# Shaping a minibinder around a flavodoxin histidine

A histidine sat at the start of a helix on the target, a flavodoxin from an unclassified Vibrio, offering a ring that could both pack against side chains and form hydrogen bonds. Nearby lay an arginine, a hydrophobic patch and a glutamate. An 85-residue minibinder was modelled against this surface. All structures and binding outcomes here were estimated by computation, and none was measured.

Target sequence: MISKIELVEKKHRWLLAQVDVDFPTPESILGRDLYIEREKSTQYRELASLNTEHQIESVLDEVYLVDFHRLTIMFAQLQSKFWLETKEQNHVLEFFAQIVLSESHDLYVGFKSTHAIICGIATRSNQELLISDLISEDANPIAIDHFINSIVKRYVKQESISKVIVPIA

Starting binder: MTEEEETVLRIASEIADIRNGFIELLKGDEFLQKVLARAIAHNLNNYSKSIINKLIDVLEEWAEEEPDPEIKDFIRYLIEVLRAR

Here is the predicted structure of the unmutated complex.
């Protein structure tokens, strides 16, 4: 089901527009098509509690805000692992690698040791936060919880966030 | 030095830092190197033709002076991508 949530629509429009340029690579357009199909089956829920001071099992060593091309490529590599076929992975990799960073959309990568194991997108509007496009190596729910908590913690203290929306596992 | 020239040198330095930060990960992986080059070019889409043309001049000098053939090929591919836009 395509989400009816305004924040999800904001993220969707922004992400799909990343390759709306005069001369897109064919691979990036094919990657965008694959992303659109994934999003059709994605559902979202409101996070029950915004209390970030709870004890969360610490699986990740670091959660980085992506601010340059190295982390964008790692983000794109993680996103591509959702697809099983190499051709599809390569198209999605191209698509996500061409993201241009913006003020209202932040990319995050979580590390264990030197290995990037989880990624996601944070979108903000009207005191609401969406954490979306979560891809975790091995689909580890403890790592997902740690990752979400780390991102929420960053915004709740700075931006008066009153609602957090996350994808349904 | 003009503001435009300062911008060009900053961009060139950022490109060098990006490539150097990926040296071990990208070694021998021509496919990923090309993905990176296209992503860099895509992120430069908002700069004027004047800035891009001056950047290409700087990258051509880097390619001429670069002893590592893999890095040289990366720079040349990036130039090709920038000229195509």
């Amino acid at each position: 089901m395509i989400s009816k949530i305004e924040l999800v629509e904001k993220k969707h429009r922004w992400l799909l527009a990343q390759v709306d340029v005069d001369f897109p690579t064919p691979e990036s357009i094919l990657g965008r098509d694959l992303y659109i199909e994934r999003e059709k089956s994605t559902q979202y829920r409101e996070l029950a509690s915004l209390n970030t001071e709870h004890q969360i099992e610490s699986v990740l060593d670091e959660v980085y805000l992506v601010d340059f091309h190295r982390l964008t490529i790692m983000f794109a590599q993680l996103q591509s692992k959702f697809w099983l076929e190499t051709k599809e992975q390569n198209h999605v990799l191209e698509f996500f690698a061409q993201i241009v960073l913006s003020e209202s959309h932040d990319l995050y990568v979580g590390f264990k040791s030197t290995h990037a194991i989880i990624c996601g997108i944070a979108t903000r509007s009207n005191q609401e936060l969406l954490i979306s496009d979560l891809i975790s190596e091995d689909a580890n729910p403890i790592a997902i919880d740690h990752f979400i908590n780390s991102i929420v913690k960053r915004y709740v203290k700075q931006e008066s966030i009153s609602k957090v929306i996350v994808p349904i596992a | 030095m003009t503001e435009e020239e300062e911008t060009v040198l900053r961009i060139a330095s950022e490109i060098a830092d990006i490539r150097n930060g990926f040296i071990e990960l990208l070694k021998g992986d021509e496919f990923l190197q090309k993905v990176l080059a296209r992503a860099i070019a895509h992120n430069l889409n908002n700069y004027s033709k004047s800035i891009i043309n001056k950047l290409i001049d700087v990258l051509e000098e880097w390619a001429e002076e670069e002893p590592d053939p893999e890095i040289k090929d990366f720079i040349r591919y990036l130039i090709e991508v920038l000229r195509a836009r």

In the starting model, binder I18, F22 and N43 gathered around that histidine, target H69. Along the binder's second helix, F31 and V35 met target L93, L36 met target I73, and A39 met target A97, while binder R38 and H42 added polar contacts. Each candidate was made by mutating the incumbent, the best binder up to that point.

## The binder's histidine and target Q98

The first candidate was H42L+R85S. Binder H42, late in the second helix, hydrogen-bonded to the backbone of target Q18 and Q98 and rested against target V21 and Q98. R85, at the binder's tail, had no lasting contact. The predicted effect on affinity was severely detrimental. The complex could not be modelled reliably. Leucine's side chain cannot form hydrogen bonds, which made H42L the likelier cause, though it was not tested alone.

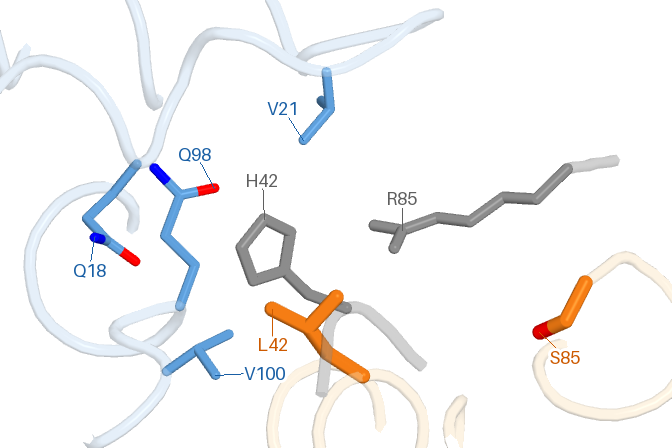
H42L+R85S with target Q18, V21, Q98 and V100, showing old side chains in gray, new ones in orange and target residues in blue. Dashes in these pictures mark polar contacts in a single prediction; the text goes by what most predictions agree on, which may be fewer bonds.

L25A+H42F put a different ring in place of that hydrogen-bonding histidine and trimmed a binder loop leucine that had no steady hold on the target. Predicted binding deteriorated sharply, and no trustworthy placement emerged. Phenylalanine lacks histidine's nitrogens, so a flat ring alone may not have sufficed, although L25A could have contributed.

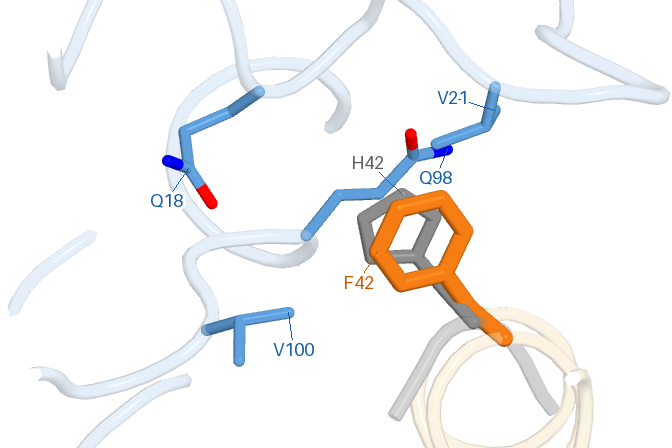
H42F beside target Q18, V21, Q98 and V100.

R10L+H42Y tried tyrosine there, along with a mutation at a first-helix position outside the interface. Weaker binding was computed for the pair. The drop was smaller than the previous two, but the binding mode was again uncertain. Tyrosine's hydroxyl lies farther out than histidine's nitrogens and perhaps could not serve the same backbone groups. The share due to R10L remained unknown.

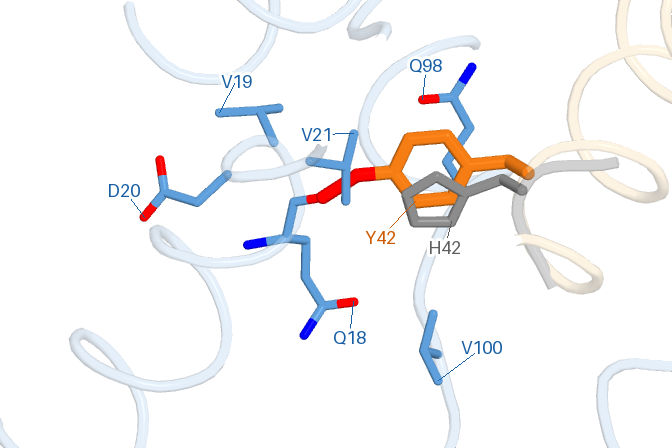
H42Y among target Q18, V19, D20, V21, Q98 and V100.

## The salt bridge to target E94

R38K altered the second-helix arginine that lay against target E94 and formed a salt bridge with it. This variant was expected to bind more weakly than the incumbent. Lysine kept both the packing and the salt bridge, so the contacts did not explain the loss. Arginine's broad, flat charged group may simply have matched the carboxylate better.

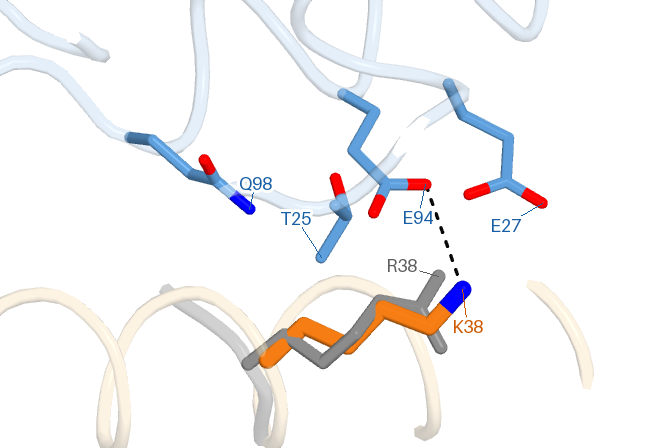
R38K with target T25, E27, E94 and Q98.

G21K+R38N replaced the same salt-bridging arginine, together with a binder loop glycine that grazed target R70. Built into the incumbent, the two mutations greatly loosened predicted binding. No dependable complex was obtained. Short, neutral asparagine cannot make a salt bridge, and a lysine near target R70 might have been repelled, so either mutation could have been responsible.

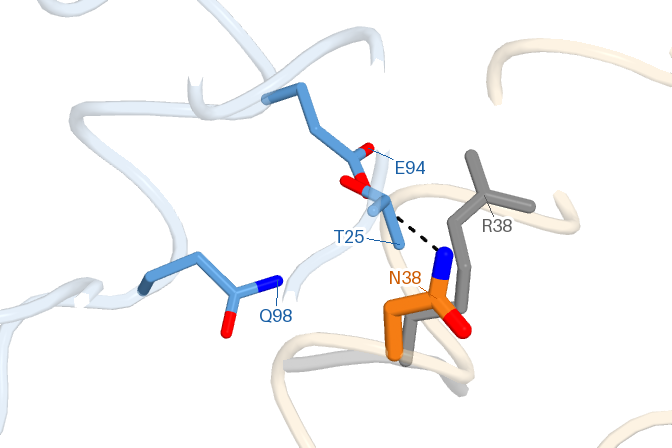
R38N near target T25, E94 and Q98.

## The third helix and the patch around target Q77

W62Y exchanged a tryptophan in the binder's third helix that made no regular contact with the target. Modelled binding strength seemed higher, and this candidate became the incumbent. The tyrosine did not engage the target either. Elsewhere, binder L32 gained packing against target Q77, while binder F22 lost its contact with target I73. A smaller aromatic may have let the helices settle differently, an indirect effect that the contacts could not establish.

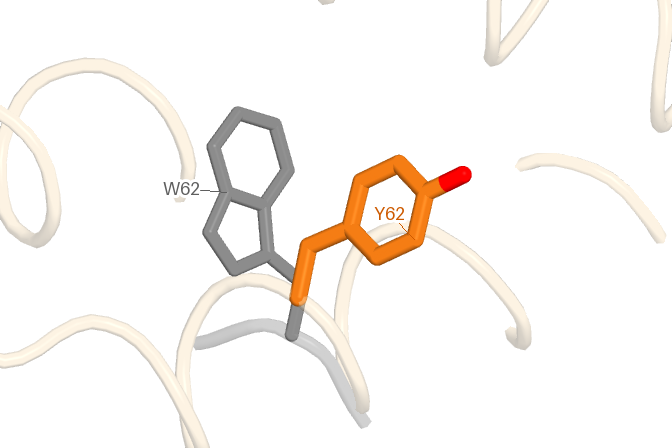
W62Y, with no target residue close enough to be drawn.

L32Q put a polar amide in place of the second-helix leucine now touching target Q77. The expected effect on affinity was strongly detrimental, and the binder could not be placed with confidence. Although two glutamines can hydrogen-bond, this position probably needed a nonpolar side chain, with target I73 and L93 close by.

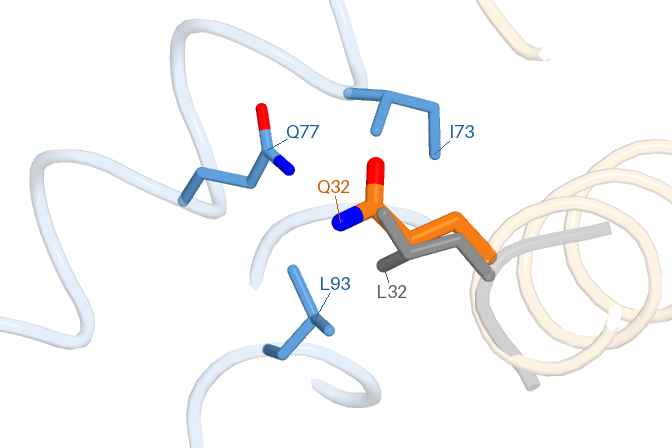
L32Q with target I73, Q77 and L93.

E14S+L32F enlarged that same leucine beside target Q77 and shortened a first-helix glutamate that had no stable target partner. Binding deteriorated steeply in the prediction, leaving no reliable structure to inspect. Phenylalanine may have been too bulky for the patch, but its effect could not be separated from that of E14S.

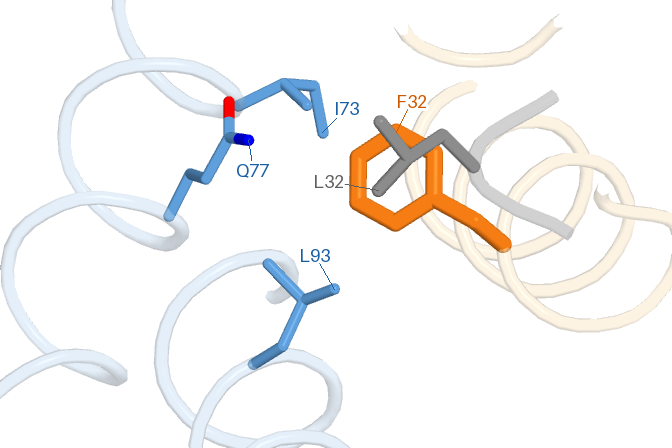
L32F beside target I73, Q77 and L93.

## Between target H69 and V100

I40R+N43Y changed two second-helix residues. In the incumbent, binder I40 had no persistent contact and binder N43 only brushed target I99 and V100. Computed binding was essentially unaltered, and the pair was not kept. The new arginine leaned on target H69, while the tyrosine packed against target I99 and V100 and hydrogen-bonded to the I99 backbone. The cost of ordering these larger side chains and stripping away their water may have cancelled the added contacts.

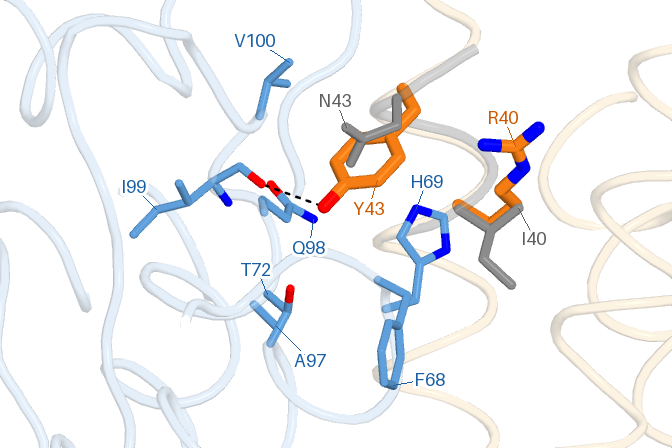
I40R+N43Y amid target F68, H69, I99 and V100.

E3K+N43Q lengthened the same lightly engaged asparagine and reversed a first-helix charge away from the interface. The variant was predicted to bind on par with the incumbent, which stayed in place. Binder K3 found no partner, and binder Q43 merely skimmed target H69, I99 and V100. Both candidates suggested that binder position 43 was tolerant.

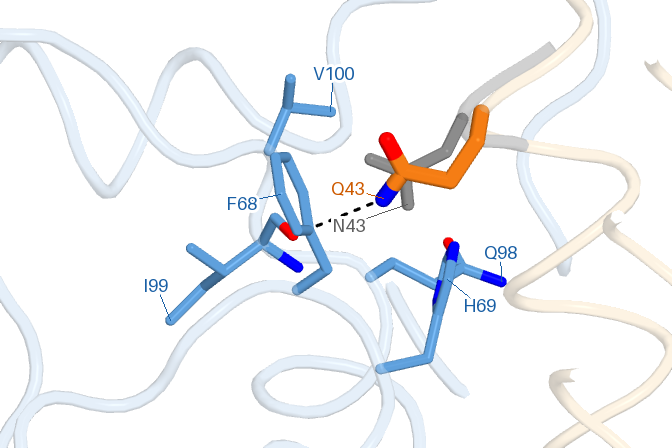
N43Q near target F68, H69, Q98, I99 and V100.

## The backbone of target T72 and I73

F22E placed an acid in the loop after the binder's first helix. The phenylalanine there had originally touched target H69, R70 and I73, but had no steady contact in the incumbent. The mutation tightened predicted binding and was carried forward with W62Y.

Binder E22 nestled against target L71, T72 and I73 and hydrogen-bonded to the backbone of the latter two. Binder D17 also gained contact with target H69, and binder L26 and L32 with target I73. Backbone NH groups in a helix's first turn often lack partners, so the glutamate plausibly capped this target helix, something phenylalanine cannot do.

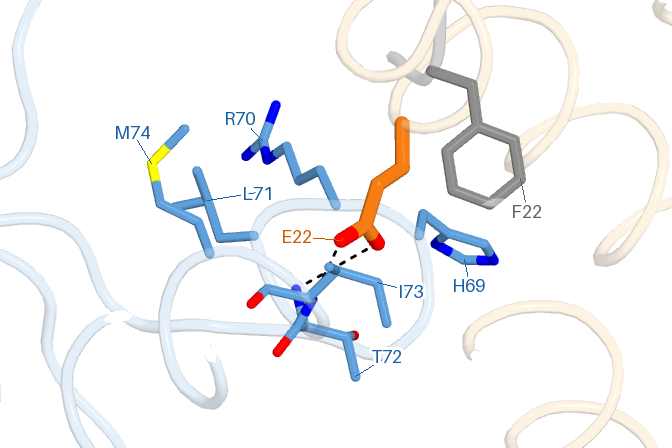
F22E with target H69, R70, L71, T72, I73 and M74.

## Along target E94, L93 and I73

R38H+R85Y replaced the binder's salt-bridge partner for target E94 and its terminal arginine, which now lightly touched target F23. Predicted binding strength was far lower than the incumbent's, with no convincing arrangement of the complex. Histidine is shorter than arginine and mostly uncharged at neutral pH. A preference for arginine's reach, charge and shape would fit all three substitutions at binder position 38, though R85Y may also have mattered.

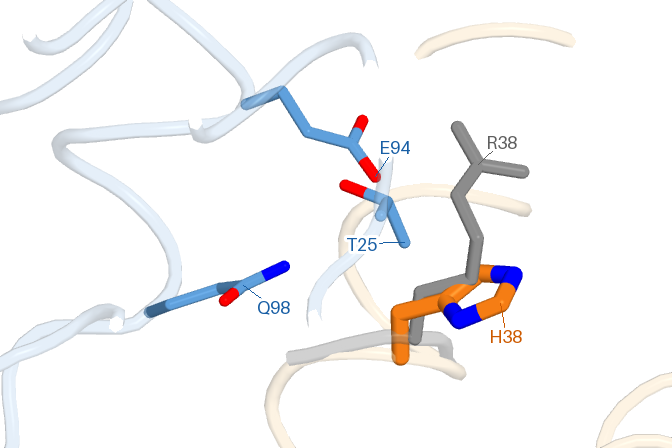
R38H beside target T25, E94 and Q98.

F31M+N45A mutated residues at opposite ends of the second helix. Binder F31 had covered target N90 and L93, and binder N45, in the following loop, had rested on target V21. The modelled effect on affinity was detrimental. Methionine held only target L93, alanine made no lasting contact, and binder E14 lost a contact it had acquired with target H69. Thinner packing at either end could have explained the decline.

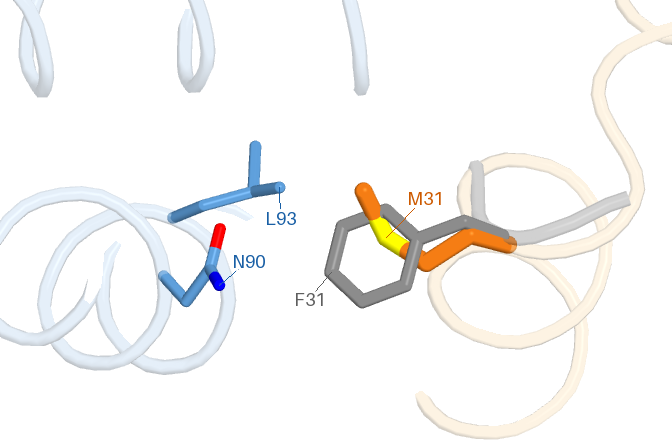
F31M with target N90 and L93.

L32M+R85E swapped the leucine now lying against target I73 and reversed the tail charge beside target F23. Predicted binding deteriorated greatly. Methionine packed against target Q77 and L93 instead, and the new glutamate had no steady partner. Binder D17 lost target H69, while binder E22 lost its packing with target L71 and its hydrogen bond to the target T72 backbone. The longer methionine may have shifted the binder and disturbed the cap, but it was not tested separately.

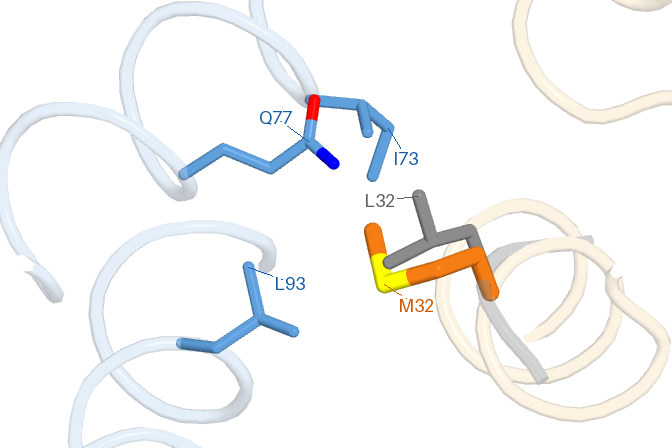
L32M among target I73, Q77 and L93.

E22F+L32V restored phenylalanine in place of the glutamate bonded to target T72 and I73, and shortened the leucine touching target I73. Much weaker binding was computed. Both new side chains touched target I73, and the phenylalanine also met target R70, but the backbone hydrogen bonds were gone. Binder E14 and D17 also lost target H69, and binder I18 lost target F68. Undoing F22E probably explained part of the drop, and valine may have added to it.

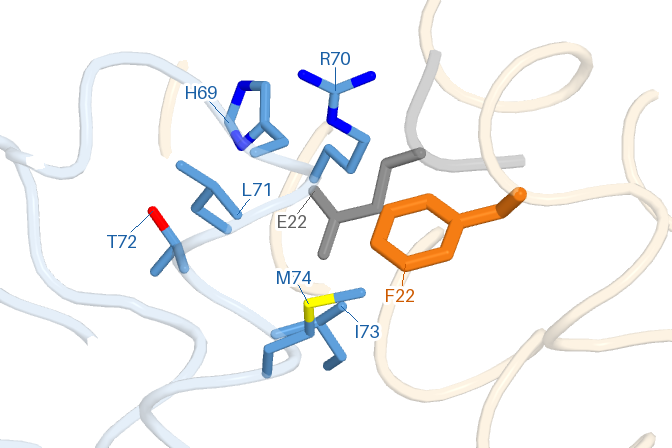
E22F alongside target H69, R70, L71, T72, I73 and M74.

## The binder's loop near target M74 and its third helix

L25F enlarged a binder loop leucine that had no consistent target contact. The variant was expected to bind about as well as the incumbent and was not adopted. The ring found no steady partner, while binder E14 lost its packing with target H69 and binder E22 its packing with target I73. Those losses apparently cost little.

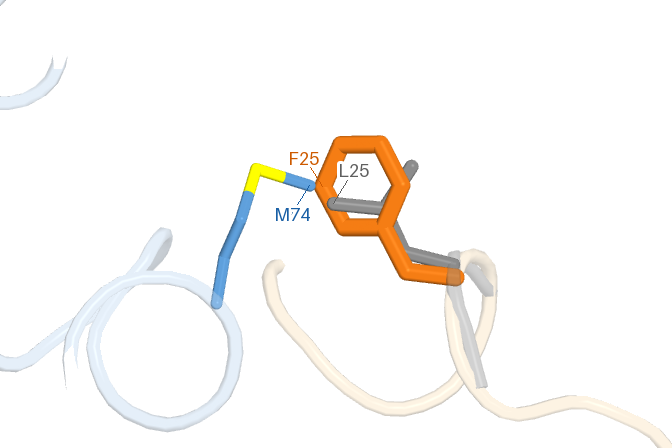
L25F near target M74.

I51V shortened a third-helix isoleucine that lay outside the interface. Introduced into the incumbent, the mutation roughly preserved predicted binding and was set aside. Valine also stayed clear of the target, and the binder presumably absorbed the loss of a single carbon.

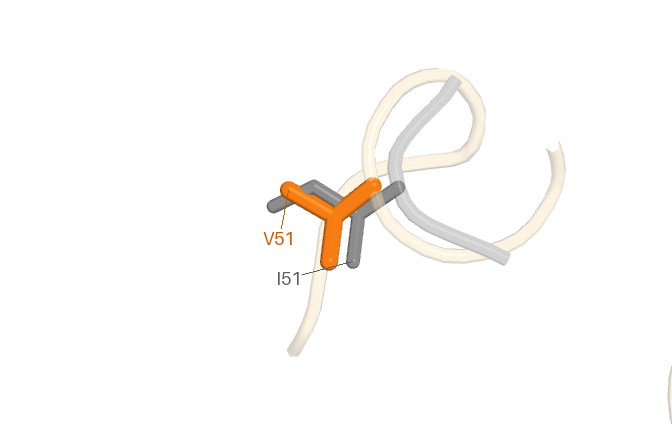
I51V, with no target residue near enough to show.

L25F+S50G combined the loop phenylalanine with a glycine in the third helix. Neither original residue had held a stable contact with the target. Modelled binding strength appeared higher, and the pair became the incumbent.

Neither new residue engaged the target steadily, but the first helix changed its grip. Binder I11 gained packing with target H69, and binder E14 gained hydrogen bonds to that histidine's side chain and backbone. Binder D17 and I18 let go of target H69, and I18 also left target F68. Because L25F alone had been neutral, the gain pointed to S50G, by itself or in concert with the phenylalanine. Glycine's flexibility may have allowed the helices to readjust.

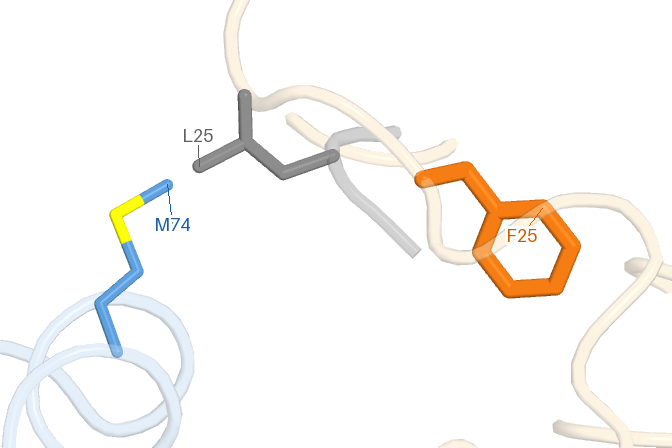
L25F shown with target M74.

## What this flavodoxin surface asked for

The best design carried F22E+L25F+S50G+W62Y. It was predicted to bind far better than the starting binder, with a confidently modelled interface.

Final binder: MTEEEETVLRIASEIADIRNGEIEFLKGDEFLQKVLARAIAHNLNNYSKGIINKLIDVLEEYAEEEPDPEIKDFIRYLIEVLRAR

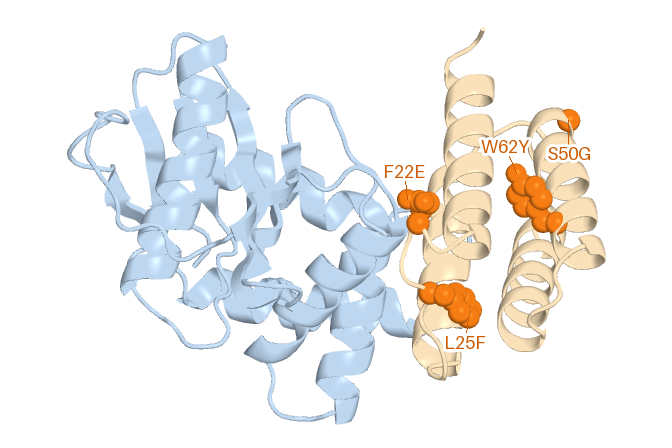
The whole final complex, with the target in pale blue, the binder in pale orange and side chains that differ from the start as orange spheres.

The predictions favored keeping the nonpolar face of the binder's second helix, where F31, L32, V35, L36 and A39 covered the patch formed by target I73, Q77, N90, L93 and A97. Leucine suited binder position 32: every candidate that replaced it fared much worse, although only glutamine was tested alone. Beside that face, the models preferred arginine at binder position 38 for target E94, and histidine at binder position 42 for the backbone of target Q18 and Q98. The evidence for histidine came entirely from paired mutations.

Around target H69 and R70, the predictions favored hydrogen-bond acceptors flanked by nonpolar packing. Glutamate did better than phenylalanine at binder position 22, although E22 was not among the final model's contacts. There, binder E14 and the backbone of binder E24 supplied the hydrogen bonds, with binder I11, I23, L26, L36 and I40 packed around the same two target residues.

The models argued against making binder position 32 polar or reshaping it, shortening or neutralizing position 38, and putting leucine or a larger aromatic at position 42. Extra contacts near target I99 and V100 came with no predicted benefit, whereas some mutations outside the interface did help, probably by changing how the existing contact residues met the target.